Biochemist: The target is a DUF1249 domain-containing protein from a Gammaproteobacteria bacterium.

Its sequence is: MKTLPKTSTHLNVCGSNFFKLRKLLQDFEGPRKSFEKSISKNEKVLIKFNLLSKTKHTLTYEVKHIHPEDSLNDFLIRFCVFIDAKMVEVISFQGEKPFPFYIKNKSVLQSSDEKHQQNTFFFDLLENLLTFAEEIIE

The starting minibinder, 80 residues long, is: SLLEILKRYHKIFLELLEKGDYEEFAKEFFRFLREFKEELEKSGNEELKKIYDSYPISPDDGHNHPPHFYPLKDFVEENE

Folding the sequences together gives this model.
């Protein structure tokens, strides 16, 4: 018997990311939300979410991870939120990550492995933000 | 019509996703892709064909899910 394990795994990640994101962004209220997270005693990173576009069924966002003194760890993720399906999917990634499985060619169409890796990274990012980040007012 | 196909499969997909029946969802998604392609060819919409052709058709790719459905639906609804 052949199942579709990659599809099922991907859909589970996308669904989990939706609920984490909805919680973090307070039901997608407003076009911008920013966070800061301490990485050491005197070192903080800035995380900025911006709504890029909205259609009837889809929100398109970007999130920027900004390290003020070490731009080598900066990244930008663009992602789509599908409200009716309660799903989130990463559509592009720019930058380097501290984790070993970064995608380096961000303008190229994603393979299934790259798509899964990026959405799993987004899962980890959202968990980290929900646990350790504090919202800031700009 | 393209819009009627999208409306019908949208309802089917939401029901299957709510039940967590991802195996049946994937099967229905392939059926949707074939049915949509057939109607798309009749329409002659070259811009929509480019969007459709950007999708791989492998059942194991993780591309037979709502994220690939909604760009098609958004396009058709905005141009209808």
């Amino acid at each position: 018997m052949k199942t579709l394990p990659k599809t099922s795994t991907h859909l589970n990640v996308c669904g989990s990311n939706f609920f984490k994101l909805r919680k973090l962004l307070q039901d997608f209220e407003g076009p911008r939300k920013s966070f800061e997270k301490s990485i050491s005693k005197n070192e903080k990173v800035l995380i900025k979410f911006n709504l890029l576009s909205k259609t009837k069924h889809t929100l398109t966002y970007e999130v920027k991870h900004i390290h003020p003194e070490d731009s080598l760890n900066d990244f930008l993720i663009r992602f789509c939120v599908f409200i009716d399906a309660k799903m989130v999917e990463v559509i592009s990634f720019q930058g380097e990550k501290p984790f070993p499985f970064y995608i380096k060619n961000k303008s190229v169409l994603q393979s299934s492995d790259e798509k899964h890796q990026q959405n799993t990274f987004f899962f980890d990012l959202l968990e980290n933000l929900l646990t350790f980040a504090e919202e800031i007012i700009e | 019509s393209l819009l009627e196909i999208l409306k019908r499969y949208h309802k089917i997909f939401l029901e299957l996703l709510e039940k967590g029946d991802y195996e049946e969802f994937a099967k229905e998604f392939f059926r949707f892709l074939r049915e949509f392609k057939e109607e798309l060819e009749k329409s002659g919409n070259e811009e929509l064909k480019k969007i459709y052709d950007s999708y791989p058709i492998s059942p194991d790719d993780g591309h037979n899910h709502p994220p690939h459905f909604y760009p098609l639906k958004d396009f058709v609804e905005e141009n209808e």

Structural biologist: Every structure and binding effect we discuss is computed, not measured.

Biochemist: Would changing binder Leu17 to Phe and Tyr22 to Trp give me a better binder?

Structural biologist: No, a worse one is predicted, so the starting design remains the parent. Leu17, in helix 1, grazes target Ala85 and Met87, while Tyr22, in helix 2, rests against target Ser8, Leu11 and Asn12. The variant has no reliable placement. The larger side chains may crowd the interface, but neither can be blamed alone.

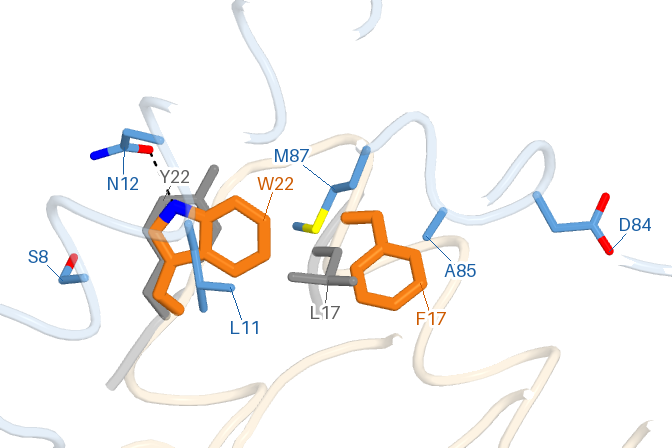
Binder Leu17 to Phe and Tyr22 to Trp, with old side chains in gray, new ones in orange, and target residues, including Leu11, Asn12, Ala85 and Met87, in blue. Here and below, any dashes link polar atoms that lie close in one sampled model; only those that persist from model to model count as bonds in the text.

Biochemist: What would you expect from binder Ala26 to Arg?

Structural biologist: Expect roughly unchanged binding, so the parent stays. Ala26, in helix 2, only brushes target Leu4 and Thr7. Arginine lies against Thr7, and binder His65 gains a hydrogen bond to target His10, to no evident advantage.

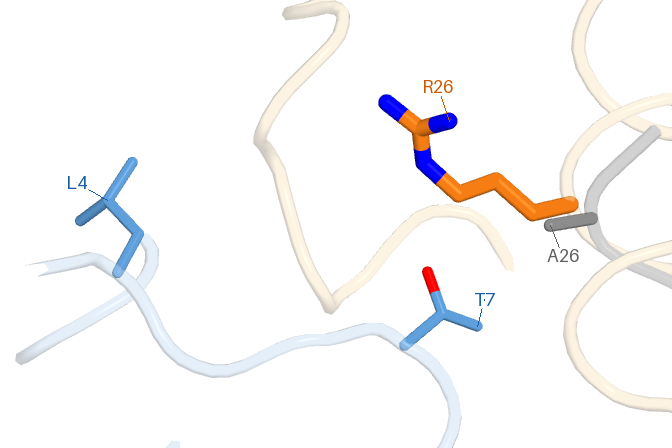
Binder Ala26 to Arg beside target Leu4 and Thr7.

Biochemist: Is binder Glu77 to Trp predicted to weaken binding?

Structural biologist: Yes, weaker binding is predicted, and glutamate is kept. From helix 4, it hydrogen-bonds to target His57, whereas the variant cannot be placed with confidence. Tryptophan cannot accept a hydrogen bond as a carboxylate does, which may explain the decline.

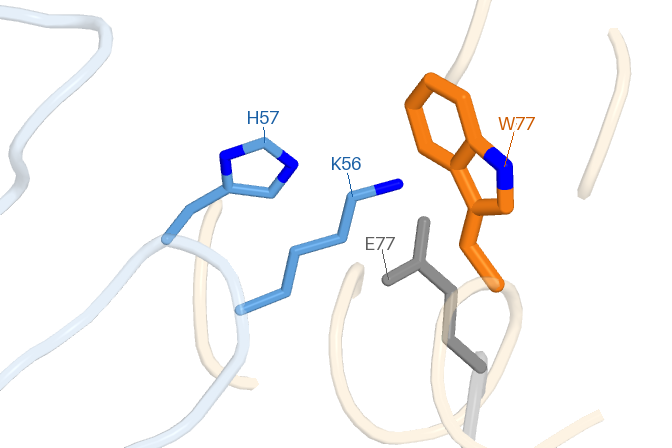
Binder Glu77 to Trp near target Lys56 and His57.

Biochemist: Is binding better after binder Tyr22 to Ile and Pro67 to Val, or not?

Structural biologist: It's predicted to be far worse, and both are dropped. In the parent, Tyr22 covers the target helix around Leu11, and Pro67, in helix 4, meets target Phe82 and Glu89. No dependable complex emerges for the variant. Branched side chains may fit poorly where those rings sit, though their effects can't be separated.

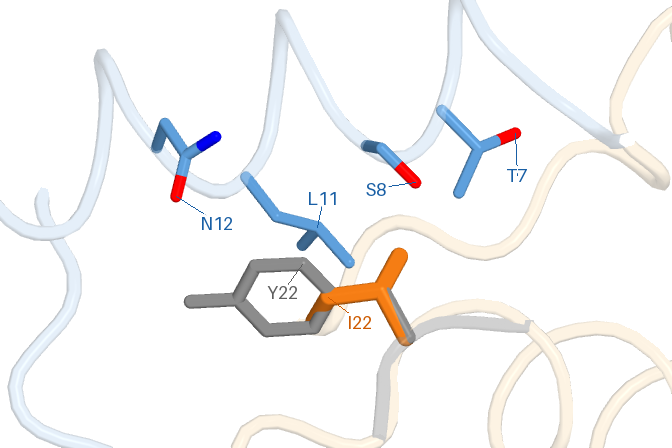
Binder Tyr22 to Ile, overlaid on the parent's pose, with target Ser8, Leu11 and Asn12.

Biochemist: Does binder Ala26 to Pro retain, exceed or fall short of the parent's binding?

Structural biologist: It retains it, as modelled, and isn't adopted. Proline sits more closely against target Thr7 than alanine does. Binder Leu17, Asp61 and Pro66 pick up contacts with target Ala85, Thr7 and Met87 respectively, while binder His65 leaves target His10. Since arginine is also neutral, position 26 looks permissive.

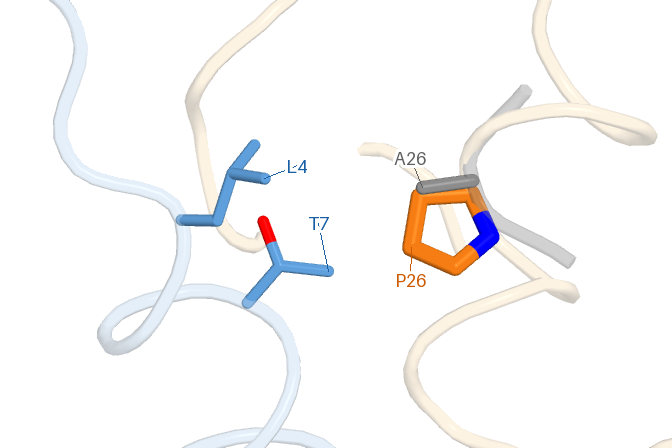
Binder Ala26 to Pro beside target Leu4 and Thr7.

Biochemist: Should I expect binder Leu14 to Tyr to boost binding?

Structural biologist: No, expect a decline, so leucine stays. It nestles from helix 1 against target Asp84 and Ala85, and with tyrosine the binding geometry becomes uncertain. A long, rigid ring is plausibly too much for that space.

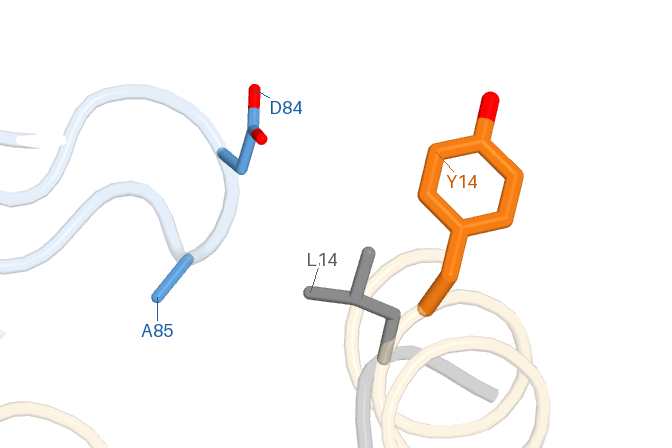
Binder Leu14 to Tyr with target Asp84 and Ala85.

Biochemist: Would ordering binder Tyr70 to Arg get me something better?

Structural biologist: No, the prediction is a far worse binder, and the parent stands. Tyr70, in helix 4, lies against target His57, Phe82 and Ala85. The arginine variant finds no convincing fit. I infer that this largely nonpolar patch suits an aromatic ring better than a flexible, charged chain.

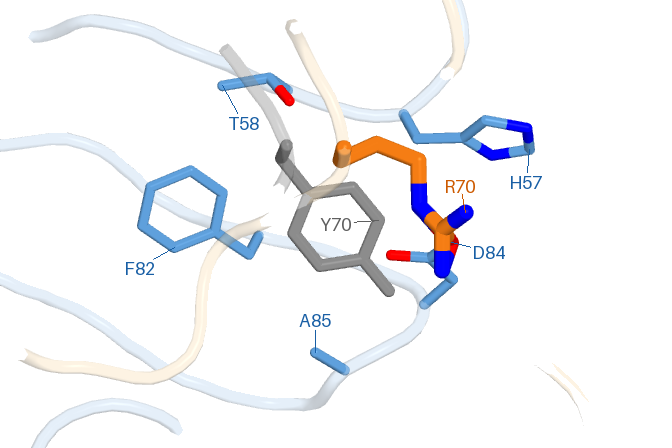
Binder Tyr70 to Arg among target His57, Phe82 and Ala85.

Biochemist: What should happen with binder Asp61 to Gln and Asp74 to Leu?

Structural biologist: Much weaker binding is expected; neither goes forward. Loop residue Asp61 scarcely reaches target Ser112, but Asp74, in helix 4, touches and hydrogen-bonds to target Thr55. The variant's placement is unresolved. Leucine's side chain cannot make that bond, so it is the likelier cause, though this round doesn't isolate it.

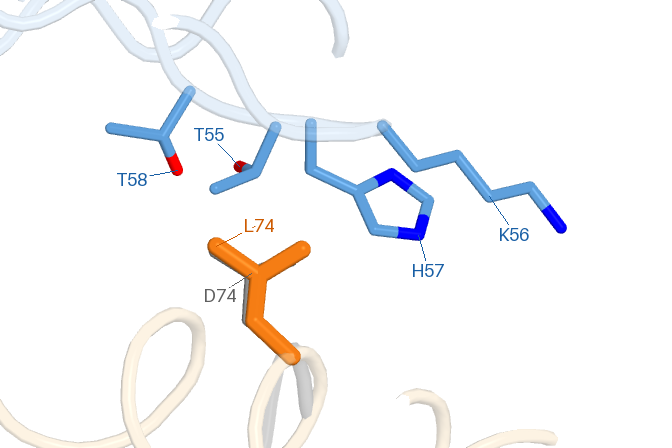
Binder Asp74 to Leu, overlaid on the parent's pose, with target Thr55, Lys56, His57 and Thr58.

Biochemist: Would you anticipate binder Pro66 to Ile binding less well than the parent?

Structural biologist: No, better binding is predicted, and this becomes the parent. Pro66, in helix 4, contacts target Ala85, and isoleucine reaches target Phe82 too. The binder shifts, so its Tyr22 hydrogen-bonds to target Asn12 and its Pro56 meets target Leu109, while its His65 lets go of target His10, Leu11 and Glu89. The added hydrophobic packing and new seating apparently outweigh those losses.

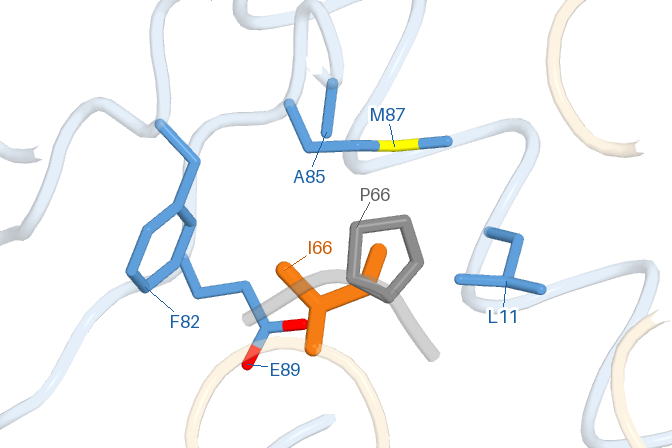
Binder Pro66 to Ile with target Leu11, Phe82, Ala85 and Met87.

Biochemist: Is binding better after binder Glu23 to Asp and His65 to Met?

Structural biologist: Better, yes, by prediction, and both enter the parent. Glu23, in helix 2, leans on target Leu4, whereas the shorter aspartate has no lasting contact here. Position 65, in helix 4, has none before or after. The contacts don't explain this gain.

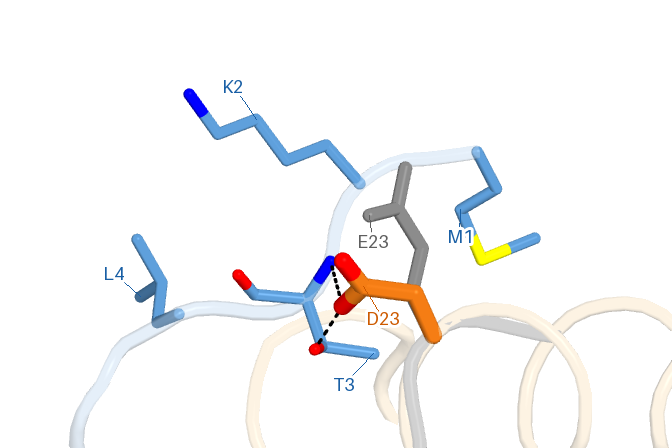
Binder Glu23 to Asp near target Met1, Lys2, Thr3 and Leu4.

Biochemist: With Leu14 to Val, Tyr22 to His and Ile66 to Asn, does the binder match, exceed or fall short of the parent?

Structural biologist: It falls short in the prediction and is set aside. Val14 keeps target Asp84 but loses Ala85. His22 hydrogen-bonds to target Ser8 instead of Asn12. Ile66, which in this parent touches target Phe82 and Met87, gives way to an asparagine bonded to target Glu89. Binder His63 also slips off target His10 and Lys115. The new polar bonds seem not to repay the lost packing.

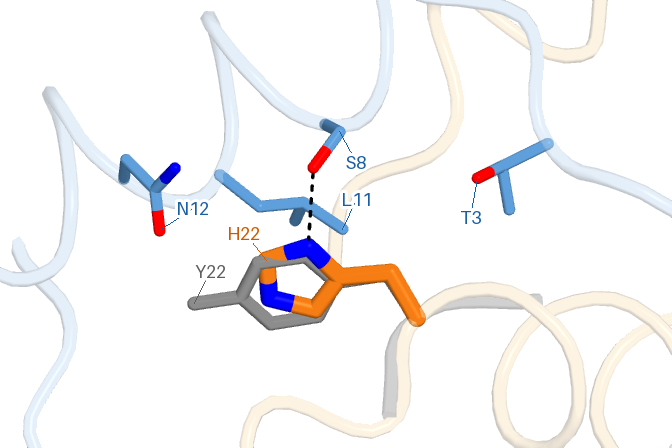
Binder Tyr22 to His with target Thr3, Ser8, Leu11 and Asn12.

Biochemist: Should I expect a boost from binder Tyr22 to Ser, Ile66 to Tyr and Tyr70 to Leu?

Structural biologist: No, expect a steep decline, leaving the parent as it is. This removes the rings facing target Leu11 and His57 and adds bulk beside target Phe82 and Met87. No trustworthy arrangement results, and any of the three could be responsible.

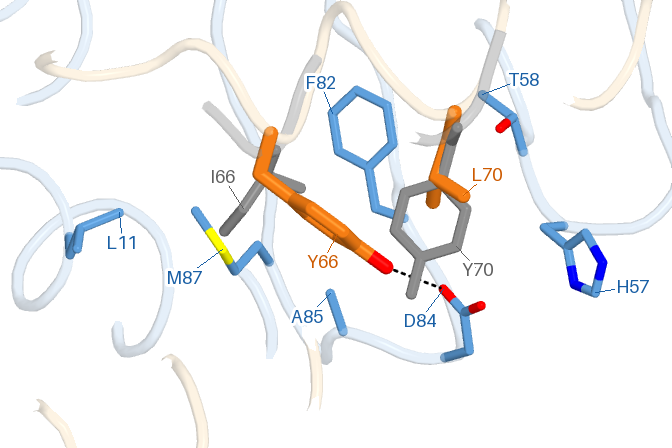
Binder Ile66 to Tyr and Tyr70 to Leu with target His57, Phe82, Ala85 and Met87.

Biochemist: Would binder Tyr22 to Phe, Ile57 to Val and Lys73 to Leu improve on what I have now?

Structural biologist: Yes, a far better binder is predicted, and it is the new parent. Phe22 gives up the hydrogen bond to target Asn12 but covers Ser8, Leu11 and Asn12, and makes a backbone hydrogen bond to target Thr3. Leu73, in helix 4, rests on target His57 as lysine does, without the charge. Loop position 57 of the binder has no persistent contact either way.

Elsewhere, binder His63 gains packing against target Lys6 and a backbone hydrogen bond with target His10, and binder Asp74 bonds to the backbone of target His57. Less polar packing at 22 and 73 may help, but the credit belongs to the set.

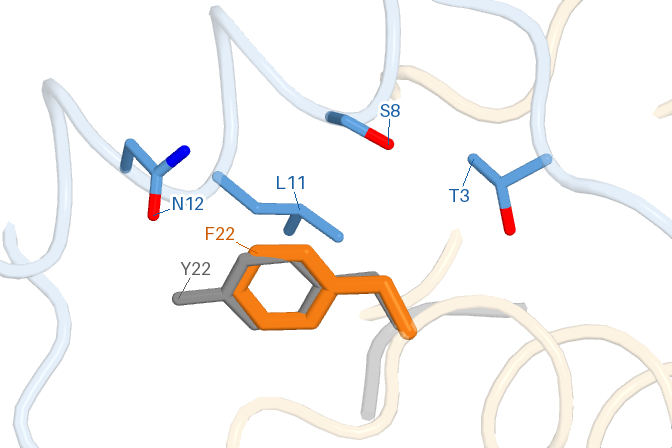
Binder Tyr22 to Phe with target Thr3, Ser8, Leu11 and Asn12.

Biochemist: What would you expect from binder Ser54 to Ala and Pro59 to Glu?

Structural biologist: Expect about the same binding, with no change of parent. Position 54, in helix 3, loses a glancing contact with target Leu109. In the loop, Glu59 settles against target Met1, which proline only skims, and binder Asp74 loses its bond to the target His57 backbone. These look like minor trades.

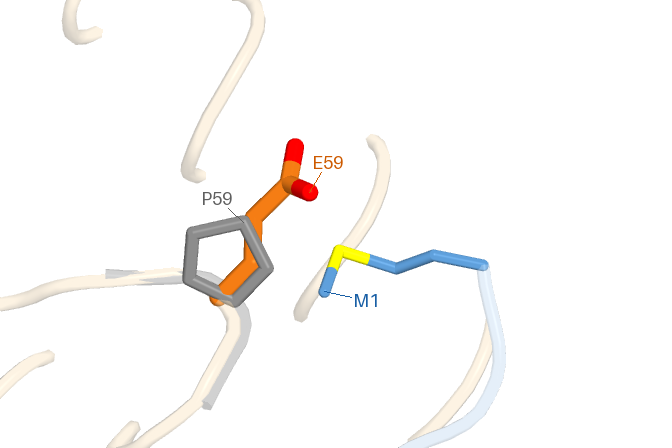
Binder Pro59 to Glu beside target Met1.

Biochemist: Is binder Tyr70 to Met expected to weaken binding?

Structural biologist: Yes, weaker binding is predicted, so tyrosine stays. Tyr70 spans target His57, Phe82 and Ala85, and here also hydrogen-bonds to the Ala85 backbone. Methionine keeps only Phe82, and a new bond from binder His10 to target Asp84 doesn't compensate. Taken with arginine, this suggests the site favors tyrosine's broad ring and hydroxyl, beyond mere hydrophobicity.

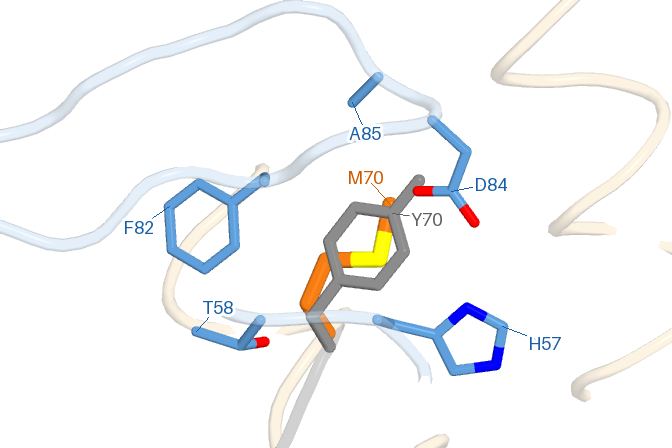
Binder Tyr70 to Met among target His57, Phe82 and Ala85.

Biochemist: Is binding better after binder His63 to Phe and Pro71 to Gly, or not?

Structural biologist: Not better; it's computed to be about the same, and neither is kept. At loop position 63, phenylalanine touches the same target residues as histidine, Lys6, Thr7, His10, Ser112 and Lys115, without the backbone hydrogen bond. One ring can apparently stand in for another. Position 71, in helix 4, has no stable contact in either design. Binder Asp61 and Ile66 gain contacts, while binder Asp74 loses its hold on target His57.

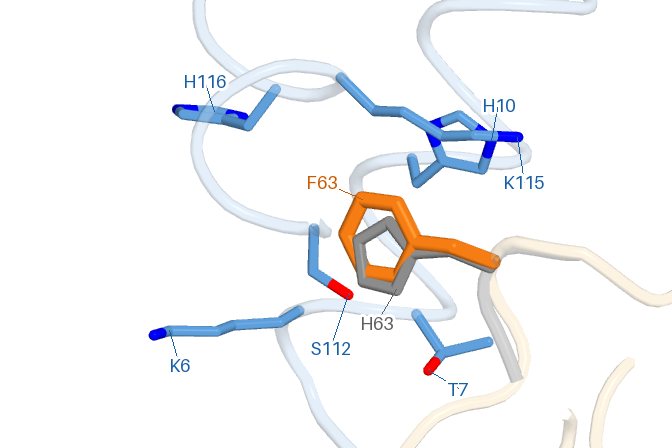
Binder His63 to Phe with target Lys6, Thr7, His10, Ser112 and Lys115.

Biochemist: Do binder Lys50 to Met, Pro59 to Glu and Asp74 to Trp preserve, raise or lower binding?

Structural biologist: Predicted binding falls far short of the parent's, so they are discarded. Lys50, in helix 3, has no regular partner on the target, and Glu59 is tolerated alongside Ala54. Suspicion therefore falls on losing Asp74, which hydrogen-bonds to target Thr55, Thr58 and the His57 backbone. Bulky tryptophan is unlikely to reproduce that network, although there is no credible modelled complex to confirm it.

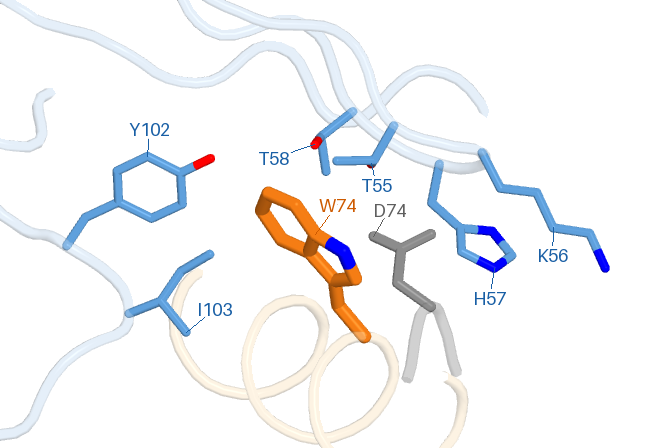
Binder Asp74 to Trp with target Thr55, His57, Thr58, Tyr102 and Ile103.

Biochemist: Should I expect binder Asp23 to Tyr, Ser54 to Ile and His63 to Ala to boost binding?

Structural biologist: No, expect a large decline, and the parent is retained. In this parent Asp23 touches target Lys2 and bonds to the Thr3 backbone; tyrosine does neither. Ile54 loses serine's faint contact with target Leu109, and Ala63 reaches only target Thr7 and Leu11. The binder shifts, losing packing at its His10, Leu14 and Phe22 and bringing its Glu18 near the like-charged target Asp84. Removing the ring at 63 may contribute, but that substitution isn't isolated.

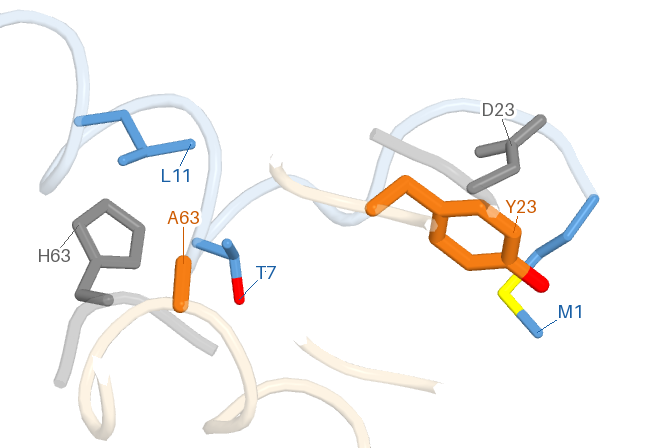
Binder Asp23 to Tyr and His63 to Ala, with the parent overlaid on the new pose, near target Met1, Thr7 and Leu11.

Biochemist: Which design comes out best overall?

Structural biologist: The one carrying Tyr22 to Phe, Glu23 to Asp, Ile57 to Val, His65 to Met, Pro66 to Ile and Lys73 to Leu. It is predicted to bind far better than the start, with a confidently modelled interface.

Its sequence is: SLLEILKRYHKIFLELLEKGDFDEFAKEFFRFLREFKEELEKSGNEELKKIYDSYPVSPDDGHNMIPHFYPLLDFVEENE

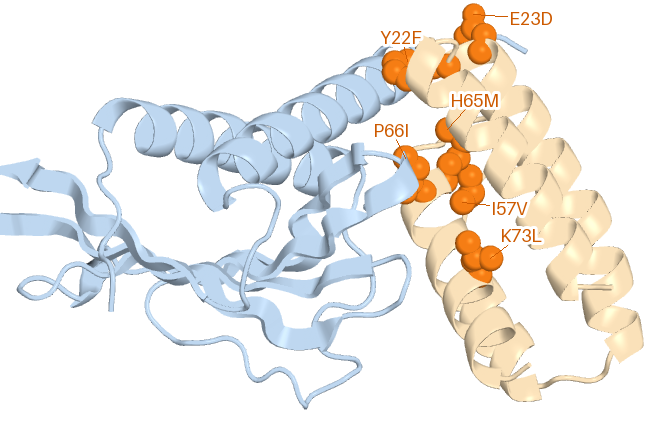
The whole final complex, with the target in pale blue, the binder in pale orange and side chains that differ from the start as orange spheres.

Biochemist: So what does this target want from a binder?

Structural biologist: The predictions favor a hydrophobic center over target Phe82, Ala85 and Met87. Single substitutions support binder Ile66 over proline, Tyr70 over arginine or methionine, and Leu14 over tyrosine, with binder Pro67 packing alongside. At the edge, they favor hydrogen-bond acceptors facing target Thr55 to Thr58, namely binder Glu77 and, less directly, Asp74. Binder Leu73 sits next to them on target His57.

Against the target helix bearing Leu11, they favor rings on the binder: Phe22, and histidine or phenylalanine at 63. That evidence comes from combined substitutions, as does the support for binder Asp23 near the target's amino terminus. Binder position 26 seems tolerant but unrewarding.

They disfavor swapping the binder's acids at 74 and 77 for large hydrophobic side chains, or giving up its ring at 70 and probably those at 22 and 63. Extra contacts alone are no guide, since several variants gain them without any predicted improvement.